Designing an antibody against a HARE-type helix-turn-helix protein

This site poses a mixed chemical problem: a largely helical surface sets acidic, basic and amide side chains beside a tyrosine and several nonpolar groups. A binder must offset the water it strips from the polar ones while fitting against the rest. The target is an HTH HARE-type domain-containing protein from Mucilaginibacter, possibly just one domain of it, and the binder is an antibody Fv. Every structure and binding outcome here is computed, and none is measured.

Target sequence: MTHEQVIATLKTIADTGKPAGISKEDLQSLRGYNLIAPAEDEKTKAPGFALTKKGRVMLKANSK

Starting antibody: VH: EVQLVQSGAEVKKPGESLRISCKGSGYTFTDHFITWVRQMPGKGLEWMGRIFPGSGSTNYSPSFQGHVTISADKSISTAYLQWSSLKASDTAMYYCARLDLFTREVKEYWGQGTLVTVSS VL: DIQMTQSPSSLSASVGDRVTITCRASQSDDIVVNWYQQKPGKAPKLLIYADDTLLSGVPSRFSGSGSGTDFTLTISSLQPEDFATYYCQQNGLSPTSTFGQGTKVEIK

Folding the sequences together gives this model.
């Protein structure tokens, strides 16, 4: 993944809690780097992902 | 039940080729990285490289780049570690491992190891 | 390439002792560290994931901490089954990983 792809992916997960359109290889890489963690969507109770503290810091540092 | 089963011990001479295997079962083989780890006798763990069998994508430690080849055959759920020309310094235990990151609880699975002995 | 230096290389301790093992990364602020236990003749066992997350089934006497380049594994009260070799492993922005050289914990 490029840096831009990482940031776009983090934003999608932050906004939706879902890994939509993101490969399992890329999700595993983000998880291994501790940018995301498995989480349950509070509204729908569906399995998904949330940003970790590190993921939130990285997204914020790269937001416009 | 998730299992990683490795091929048996090998006794080889320097200059010979070798391919060892790691067969995954009890999970979707194409969905997880397989990592290879070397442990020389009496020494520590060394991260060699990984493969994502679904894409065939590989990443190697600089120490092993060009010295080994990592591959997979998804039709038989098997990953491979291969040398074209063994050295005595390749004598070691070789493990395959898989980390499950898609469950709430992180889990890791290791093969039983393959002992490779390279001597004249 | 990131090097991980563990300290100490070995230690002797008694049951009940507090044990502290450290790893230092050679550079980079954007890594996480996993901790492994290995007993003779066995495959390594993951204890702690991503600095401080304890795996299920691992006793609560194990804890991890650290950030930046300095990371620590602590065993609050050493038990007989804890005599083993411990390894740190870094993951980072690079798709590759590195183990530390290991710390052997022996009975005193």

Numbering runs sequentially along each chain. Antibody residues are marked heavy-chain or light-chain, and all others belong to the target. Initially, the heavy chain mainly meets Lys24, Glu25, Gln28 and Arg31, and the light chain Tyr33 and Asn34. Each mutant is built from the running best and compared with it.

Mutant 1. What does heavy-chain F33K do? Result: The mutant is far less likely to bind, by the model. The original CDR-H1 ring rests against Glu25 and Gln28, and the position makes a backbone hydrogen bond to Gln28. With lysine, no reliable pose emerges. A flexible, charged chain probably cannot replace that flat surface, even with an acid nearby.

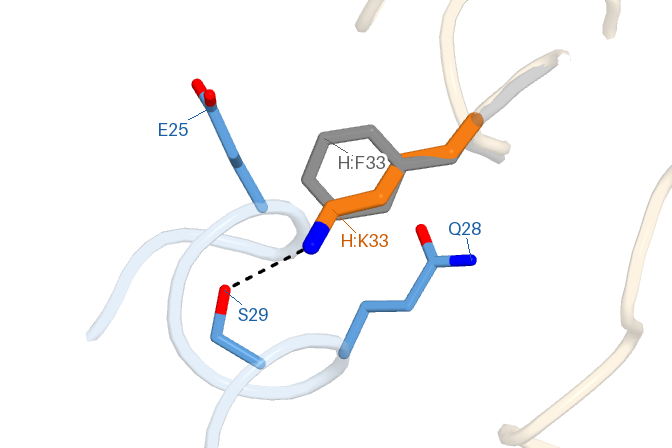
Heavy-chain F33K beside Glu25, Gln28 and Ser29, with the old side chain gray, the new one orange and the target's residues blue. Dashes in these pictures mark polar contacts in a single prediction; some don't hold up in repeat predictions, and the text doesn't count them.

Mutant 2. How does heavy-chain S57R fare with light-chain A50N and P95S? Result: Predicted affinity rises, and this becomes the running best. In CDR-H2, arginine turns a hydrogen bond to Glu25 into a salt bridge. In CDR-L2, asparagine adds a hydrogen bond to the existing contact with Asn34, while light-chain position 95 has no stable contact either way. Heavy-chain Thr103 gains a backbone hydrogen bond to Arg31, and heavy-chain Phe102 loses Phe49. Better polar pairing may explain the gain, but no substitution is isolated.

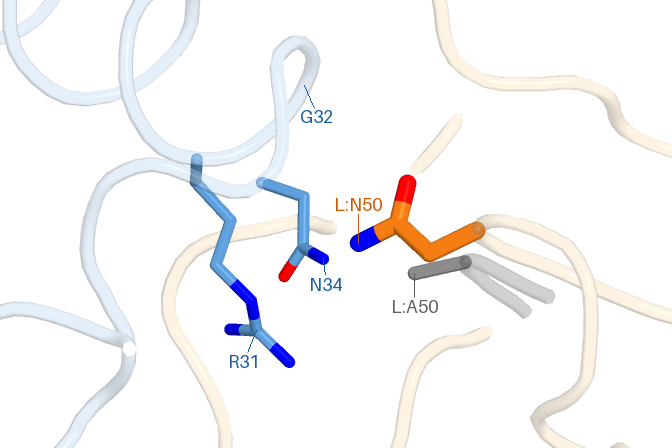
Light-chain A50N with Arg31, Gly32 and Asn34.

Mutant 3. What follows from light-chain L93S? Result: The modelled interaction gets weaker. Both side chains touch Tyr33 from CDR-L3, but small, polar serine presumably offers the ring less nonpolar surface.

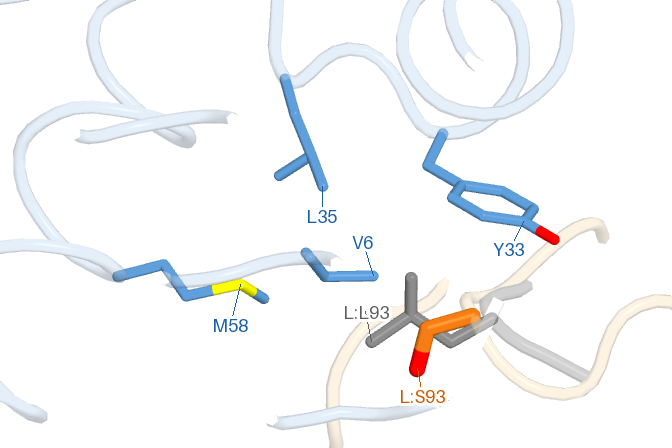
Light-chain L93S with Val6, Tyr33, Leu35 and Met58.

Mutant 4. What happens with heavy-chain R104P and light-chain Y49Q? Result: The pair comes out ahead in the prediction and is carried forward. Proline keeps the backbone hydrogen bond to Arg31, adds contact with Pro38 and may stiffen CDR-H3. The light-chain framework position only grazes Arg31, before and after. Heavy-chain His32 also gains a hydrogen bond to Gln28, and light-chain Leu93 reaches Met58. Neither substitution can be credited alone.

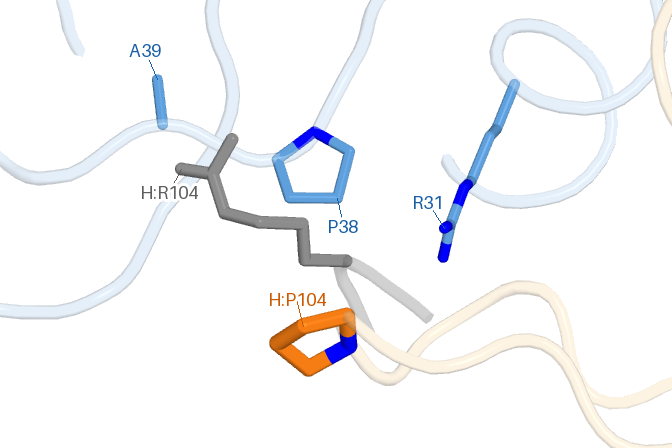
Heavy-chain R104P with Arg31, Pro38 and Ala39.

Mutant 5. How do heavy-chain S55N and L101W combine with light-chain L93I? Result: Predicted affinity falls sharply. Asparagine still hydrogen-bonds to Glu25, and tryptophan keeps the contacts with Gln28 and Arg31 while adding Gly32. Isoleucine holds Tyr33 but gives up Val6, Leu35 and Met58, and heavy-chain His32 loses its bond to Gln28. The altered shapes may disturb the fit, though the blame cannot be divided.

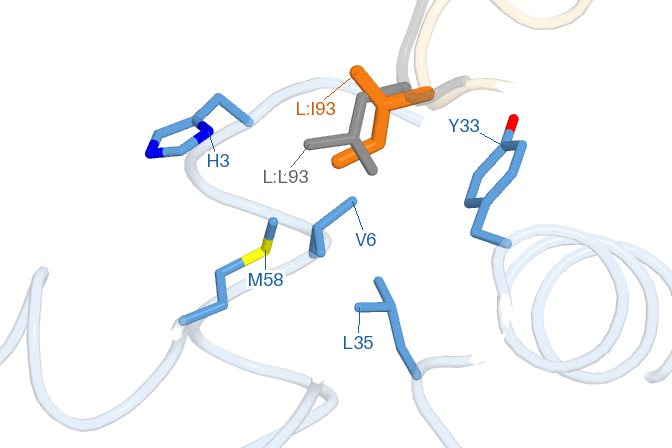
Light-chain L93I with His3, Val6, Tyr33, Leu35 and Met58.

Mutant 6. What comes of heavy-chain F52Y with light-chain N91V? Result: The prediction is essentially unchanged, so the running best stays. Tyrosine keeps an aromatic ring against Glu25 but lets go of Lys24. Light-chain position 91 only brushes Gly32 and Tyr33 with either residue, which may explain the tolerance.

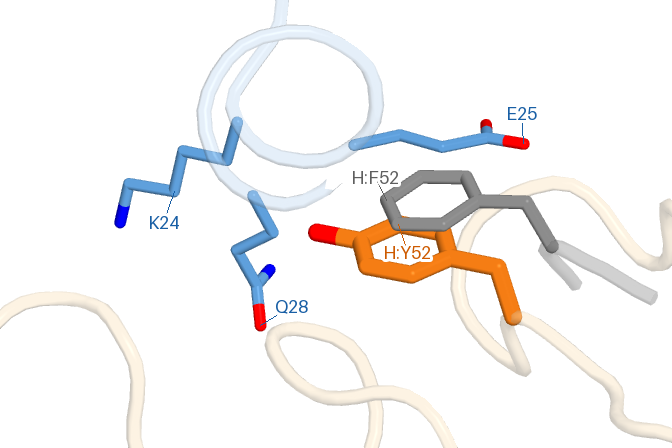
Heavy-chain F52Y with Lys24, Glu25 and Gln28.

Mutant 7. Does light-chain D30Q change anything? Result: Predicted affinity holds level. Both side chains sit at the fringe of Lys54 and Met58, although light-chain Val32 now touches Asn34. The negative charge on this CDR-L1 residue appears to contribute little.

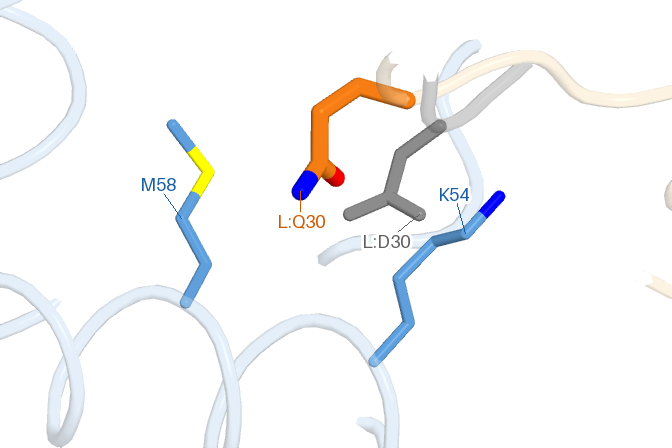
Light-chain D30Q with Lys54 and Met58.

Mutant 8. What do heavy-chain F52L, S55N and L101T do together? Result: The mutant falls far behind in the prediction. The original residues cover Lys24 and Glu25, hydrogen-bond to Glu25 and lie against Gln28 and Arg31, respectively. No dependable pose remains. Losing a ring and shrinking a nonpolar side chain may remove too much surface, but the asparagine, shared with mutant 5, is also a suspect.

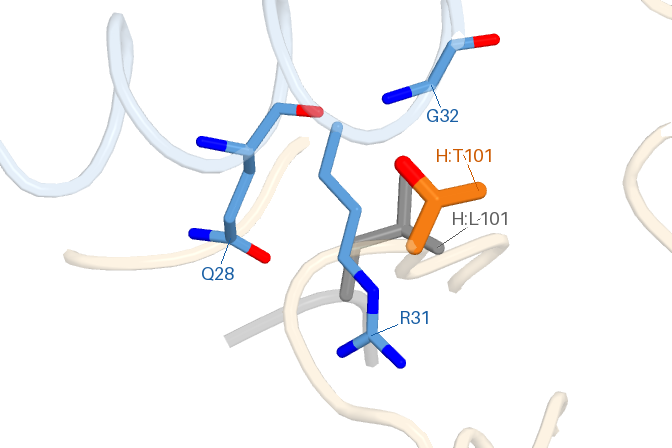
Heavy-chain L101T with Gln28, Arg31 and Gly32, the mutant overlaid on the earlier design's pose.

Mutant 9. What is the effect of heavy-chain L99D? Result: The modelled interaction gets much weaker. Either residue scarcely reaches Gln28, so direct contacts do not explain this. A charge at the base of CDR-H3 may be costly to bury or may unsettle the loop.

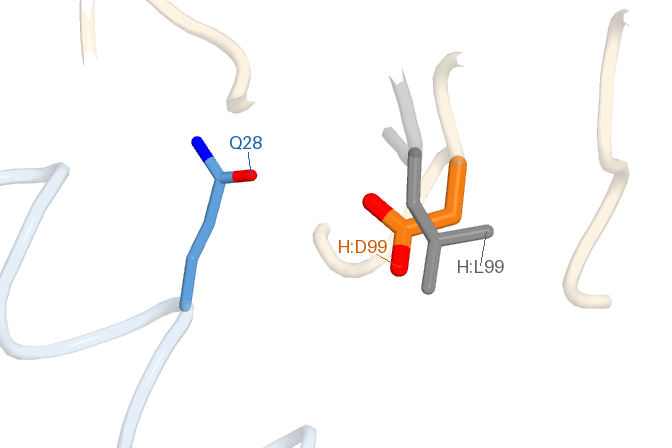
Heavy-chain L99D with Gln28.

Mutant 10. How does light-chain D30S compare? Result: By the model, binding is about as likely as before. Marginal contacts with Lys54 and Met58 give way to a backbone hydrogen bond with Lys54. As with glutamine, the position seems permissive.

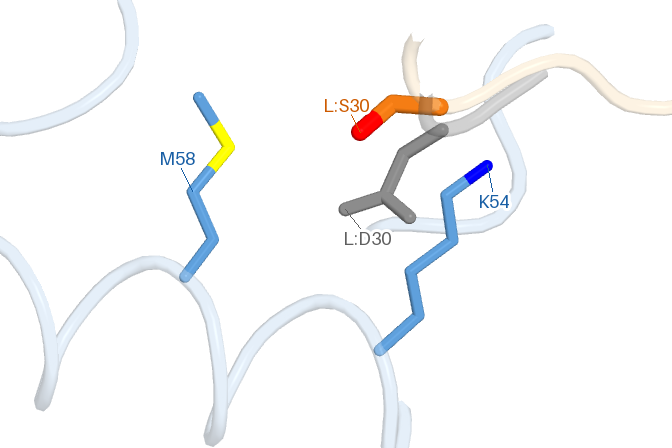
Light-chain D30S with Lys54 and Met58.

Mutant 11. What about heavy-chain R57K and D100S with light-chain N50Q? Result: Predicted affinity drops steeply. The pose shifts, and lysine meets Lys64 instead of forming the salt bridge with Glu25. Glutamine leaves Arg31 and Asn34 for Lys54. Heavy-chain Asp31, His32 and Phe102 all lose interactions with Gln28. Heavy-chain position 100 makes no lasting contact either way, but might support the loop. Even conservative swaps can accompany a rearranged interface, and the trigger here is unresolved.

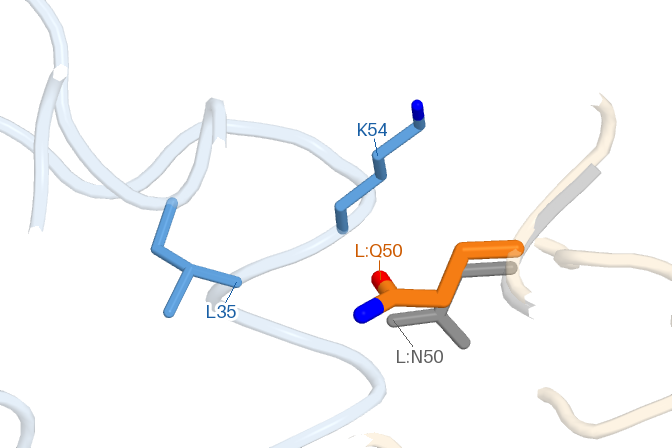
Light-chain N50Q with Leu35 and Lys54, the old binder overlaid on the new pose.

Mutant 12. Where do heavy-chain S55G and light-chain L93Y lead? Result: This mutant is much less likely to bind, by the model. Glycine gives up serine's hydrogen bond to Glu25. Tyrosine keeps Val6, Tyr33 and Met58, loses Leu35, and adds a hydrogen bond to His3 and a backbone one to Tyr33. The lost hydroxyl or the bulkier ring could be responsible.

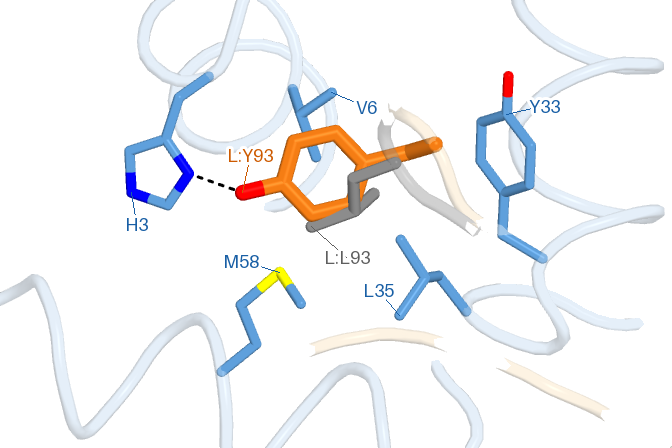
Light-chain L93Y with His3, Val6, Tyr33, Leu35 and Met58.

Mutant 13. How does heavy-chain F52Y behave alongside light-chain G92S? Result: The modelled interaction is about equally strong. Tyrosine again leaves Lys24 and stays against Glu25, now also hydrogen-bonding to its backbone, perhaps an even trade. Light-chain position 92 remains at the margin of Tyr33.

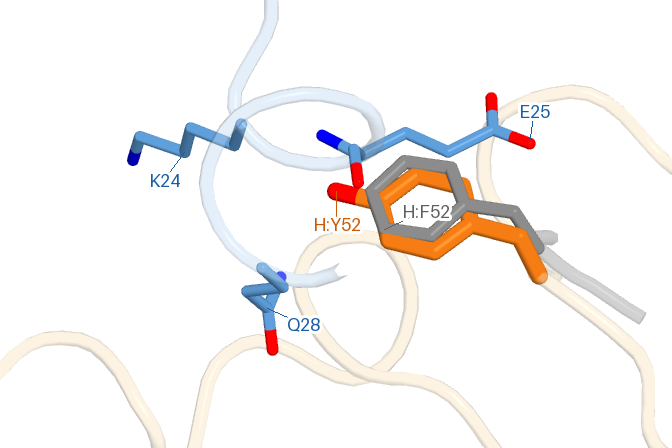
Heavy-chain F52Y with Lys24, Glu25 and Gln28.

Mutant 14. What do heavy-chain R50P, R57N and L99F produce? Result: The mutant draws level in the prediction and is not kept. Proline loses faint contacts with Ser29 and Tyr33, and phenylalanine, like leucine, just skims Gln28. Asparagine replaces the Glu25 salt bridge with a hydrogen bond and close contact. A neutral partner for Glu25 thus seems adequate, at least in this combination.

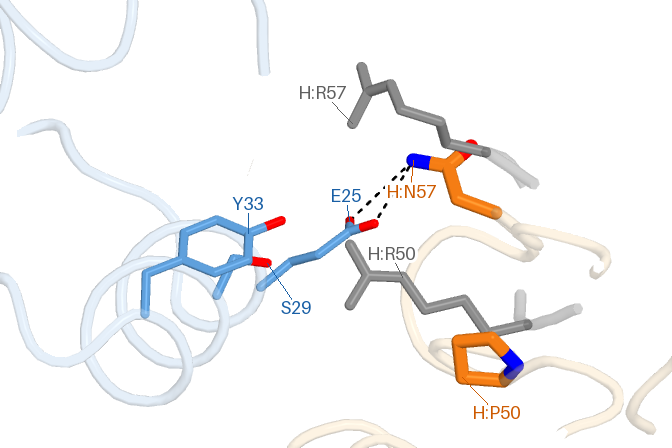
Heavy-chain R57N and R50P with Glu25, Ser29 and Tyr33.

Mutant 15. What does heavy-chain F102L bring? Result: The modelled interaction gets stronger, making this the running best. Leucine keeps Lys24 and Gln28 but drops the contact that phenylalanine makes with Phe49 in the preceding design. The contacts alone do not explain the gain, though the smaller side chain may settle more easily against the helix.

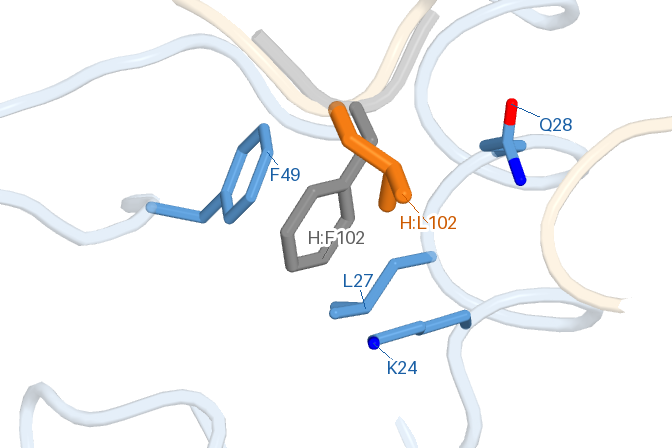
Heavy-chain F102L with Lys24, Leu27, Gln28 and Phe49.

Mutant 16. How does light-chain L93V fare? Result: Predicted affinity hardly moves, and leucine stays. Valine keeps Tyr33 while losing Val6 and Met58. Set beside the serine of mutant 3, this suggests that nonpolar contact with Tyr33 matters more than reach. It also cautions against blaming mutant 5 on its similar losses.

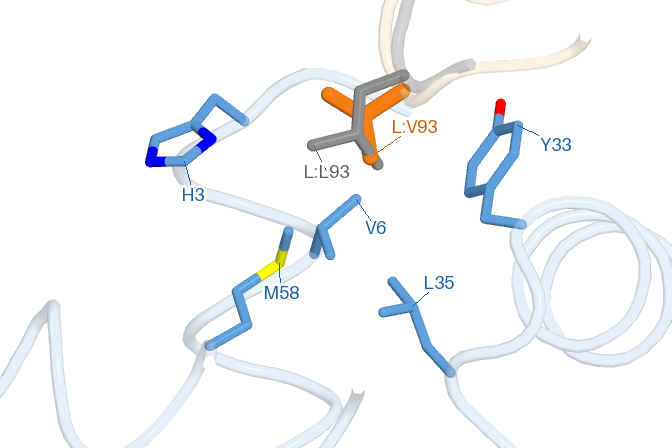
Light-chain L93V with His3, Val6, Tyr33, Leu35 and Met58.

Mutant 17. What follows from heavy-chain L99H and P104G? Result: The pair comes out behind in the prediction. Histidine stays on the edge of Gln28, while glycine keeps the backbone hydrogen bond to Arg31 but loses Pro38. A looser loop, a more polar residue at its base, or both could account for this.

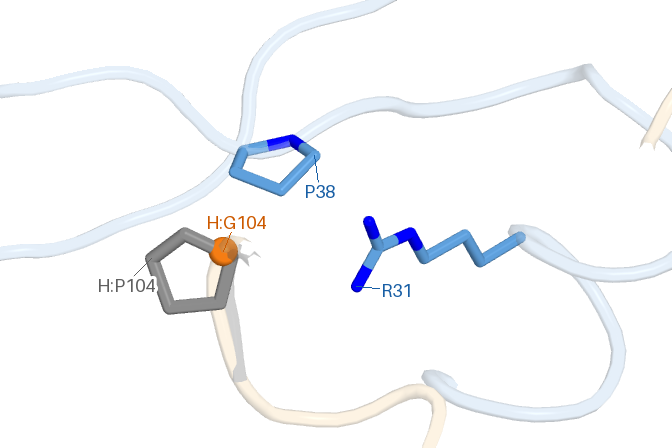
Heavy-chain P104G with Arg31 and Pro38.

The overall best is mutant 15, carrying heavy-chain S57R, F102L and R104P and light-chain Y49Q, A50N and P95S. Its interface is modelled with confidence, and its predicted affinity is far above that of the starting antibody.

Final antibody: VH: EVQLVQSGAEVKKPGESLRISCKGSGYTFTDHFITWVRQMPGKGLEWMGRIFPGSGRTNYSPSFQGHVTISADKSISTAYLQWSSLKASDTAMYYCARLDLLTPEVKEYWGQGTLVTVSS VL: DIQMTQSPSSLSASVGDRVTITCRASQSDDIVVNWYQQKPGKAPKLLIQNDDTLLSGVPSRFSGSGSGTDFTLTISSLQPEDFATYYCQQNGLSSTSTFGQGTKVEIK

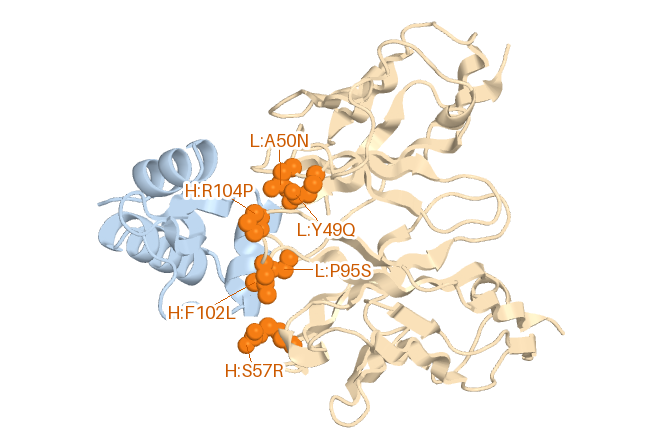
The final complex, with the target pale blue, the binder pale orange and side chains that differ from the start as orange spheres.

What does this target want? The predictions favor close coverage of the helix bearing Lys24, Glu25 and Gln28. That means aromatic rings at heavy-chain positions 33 and 52, a salt bridge from heavy-chain Asp31 to Lys24, a hydrogen bond from heavy-chain His32 to Gln28, and polar partners for Glu25, such as heavy-chain Ser55 and Arg57. In CDR-H3, the favored design has leucines at heavy-chain positions 101 and 102, heavy-chain Pro104 against Pro38, and backbone hydrogen bonds to Arg31. Tyr33 appears to want an aliphatic side chain at light-chain position 93, and light-chain Asn50 suits Asn34 and the Arg31 backbone. Light-chain position 30 accepts varied polar residues.

The predictions argue against lysine at heavy-chain position 33, aspartate at heavy-chain position 99 and serine at light-chain position 93. Changes at heavy-chain positions 55 and 101 also warrant caution, although they are tested only in combinations.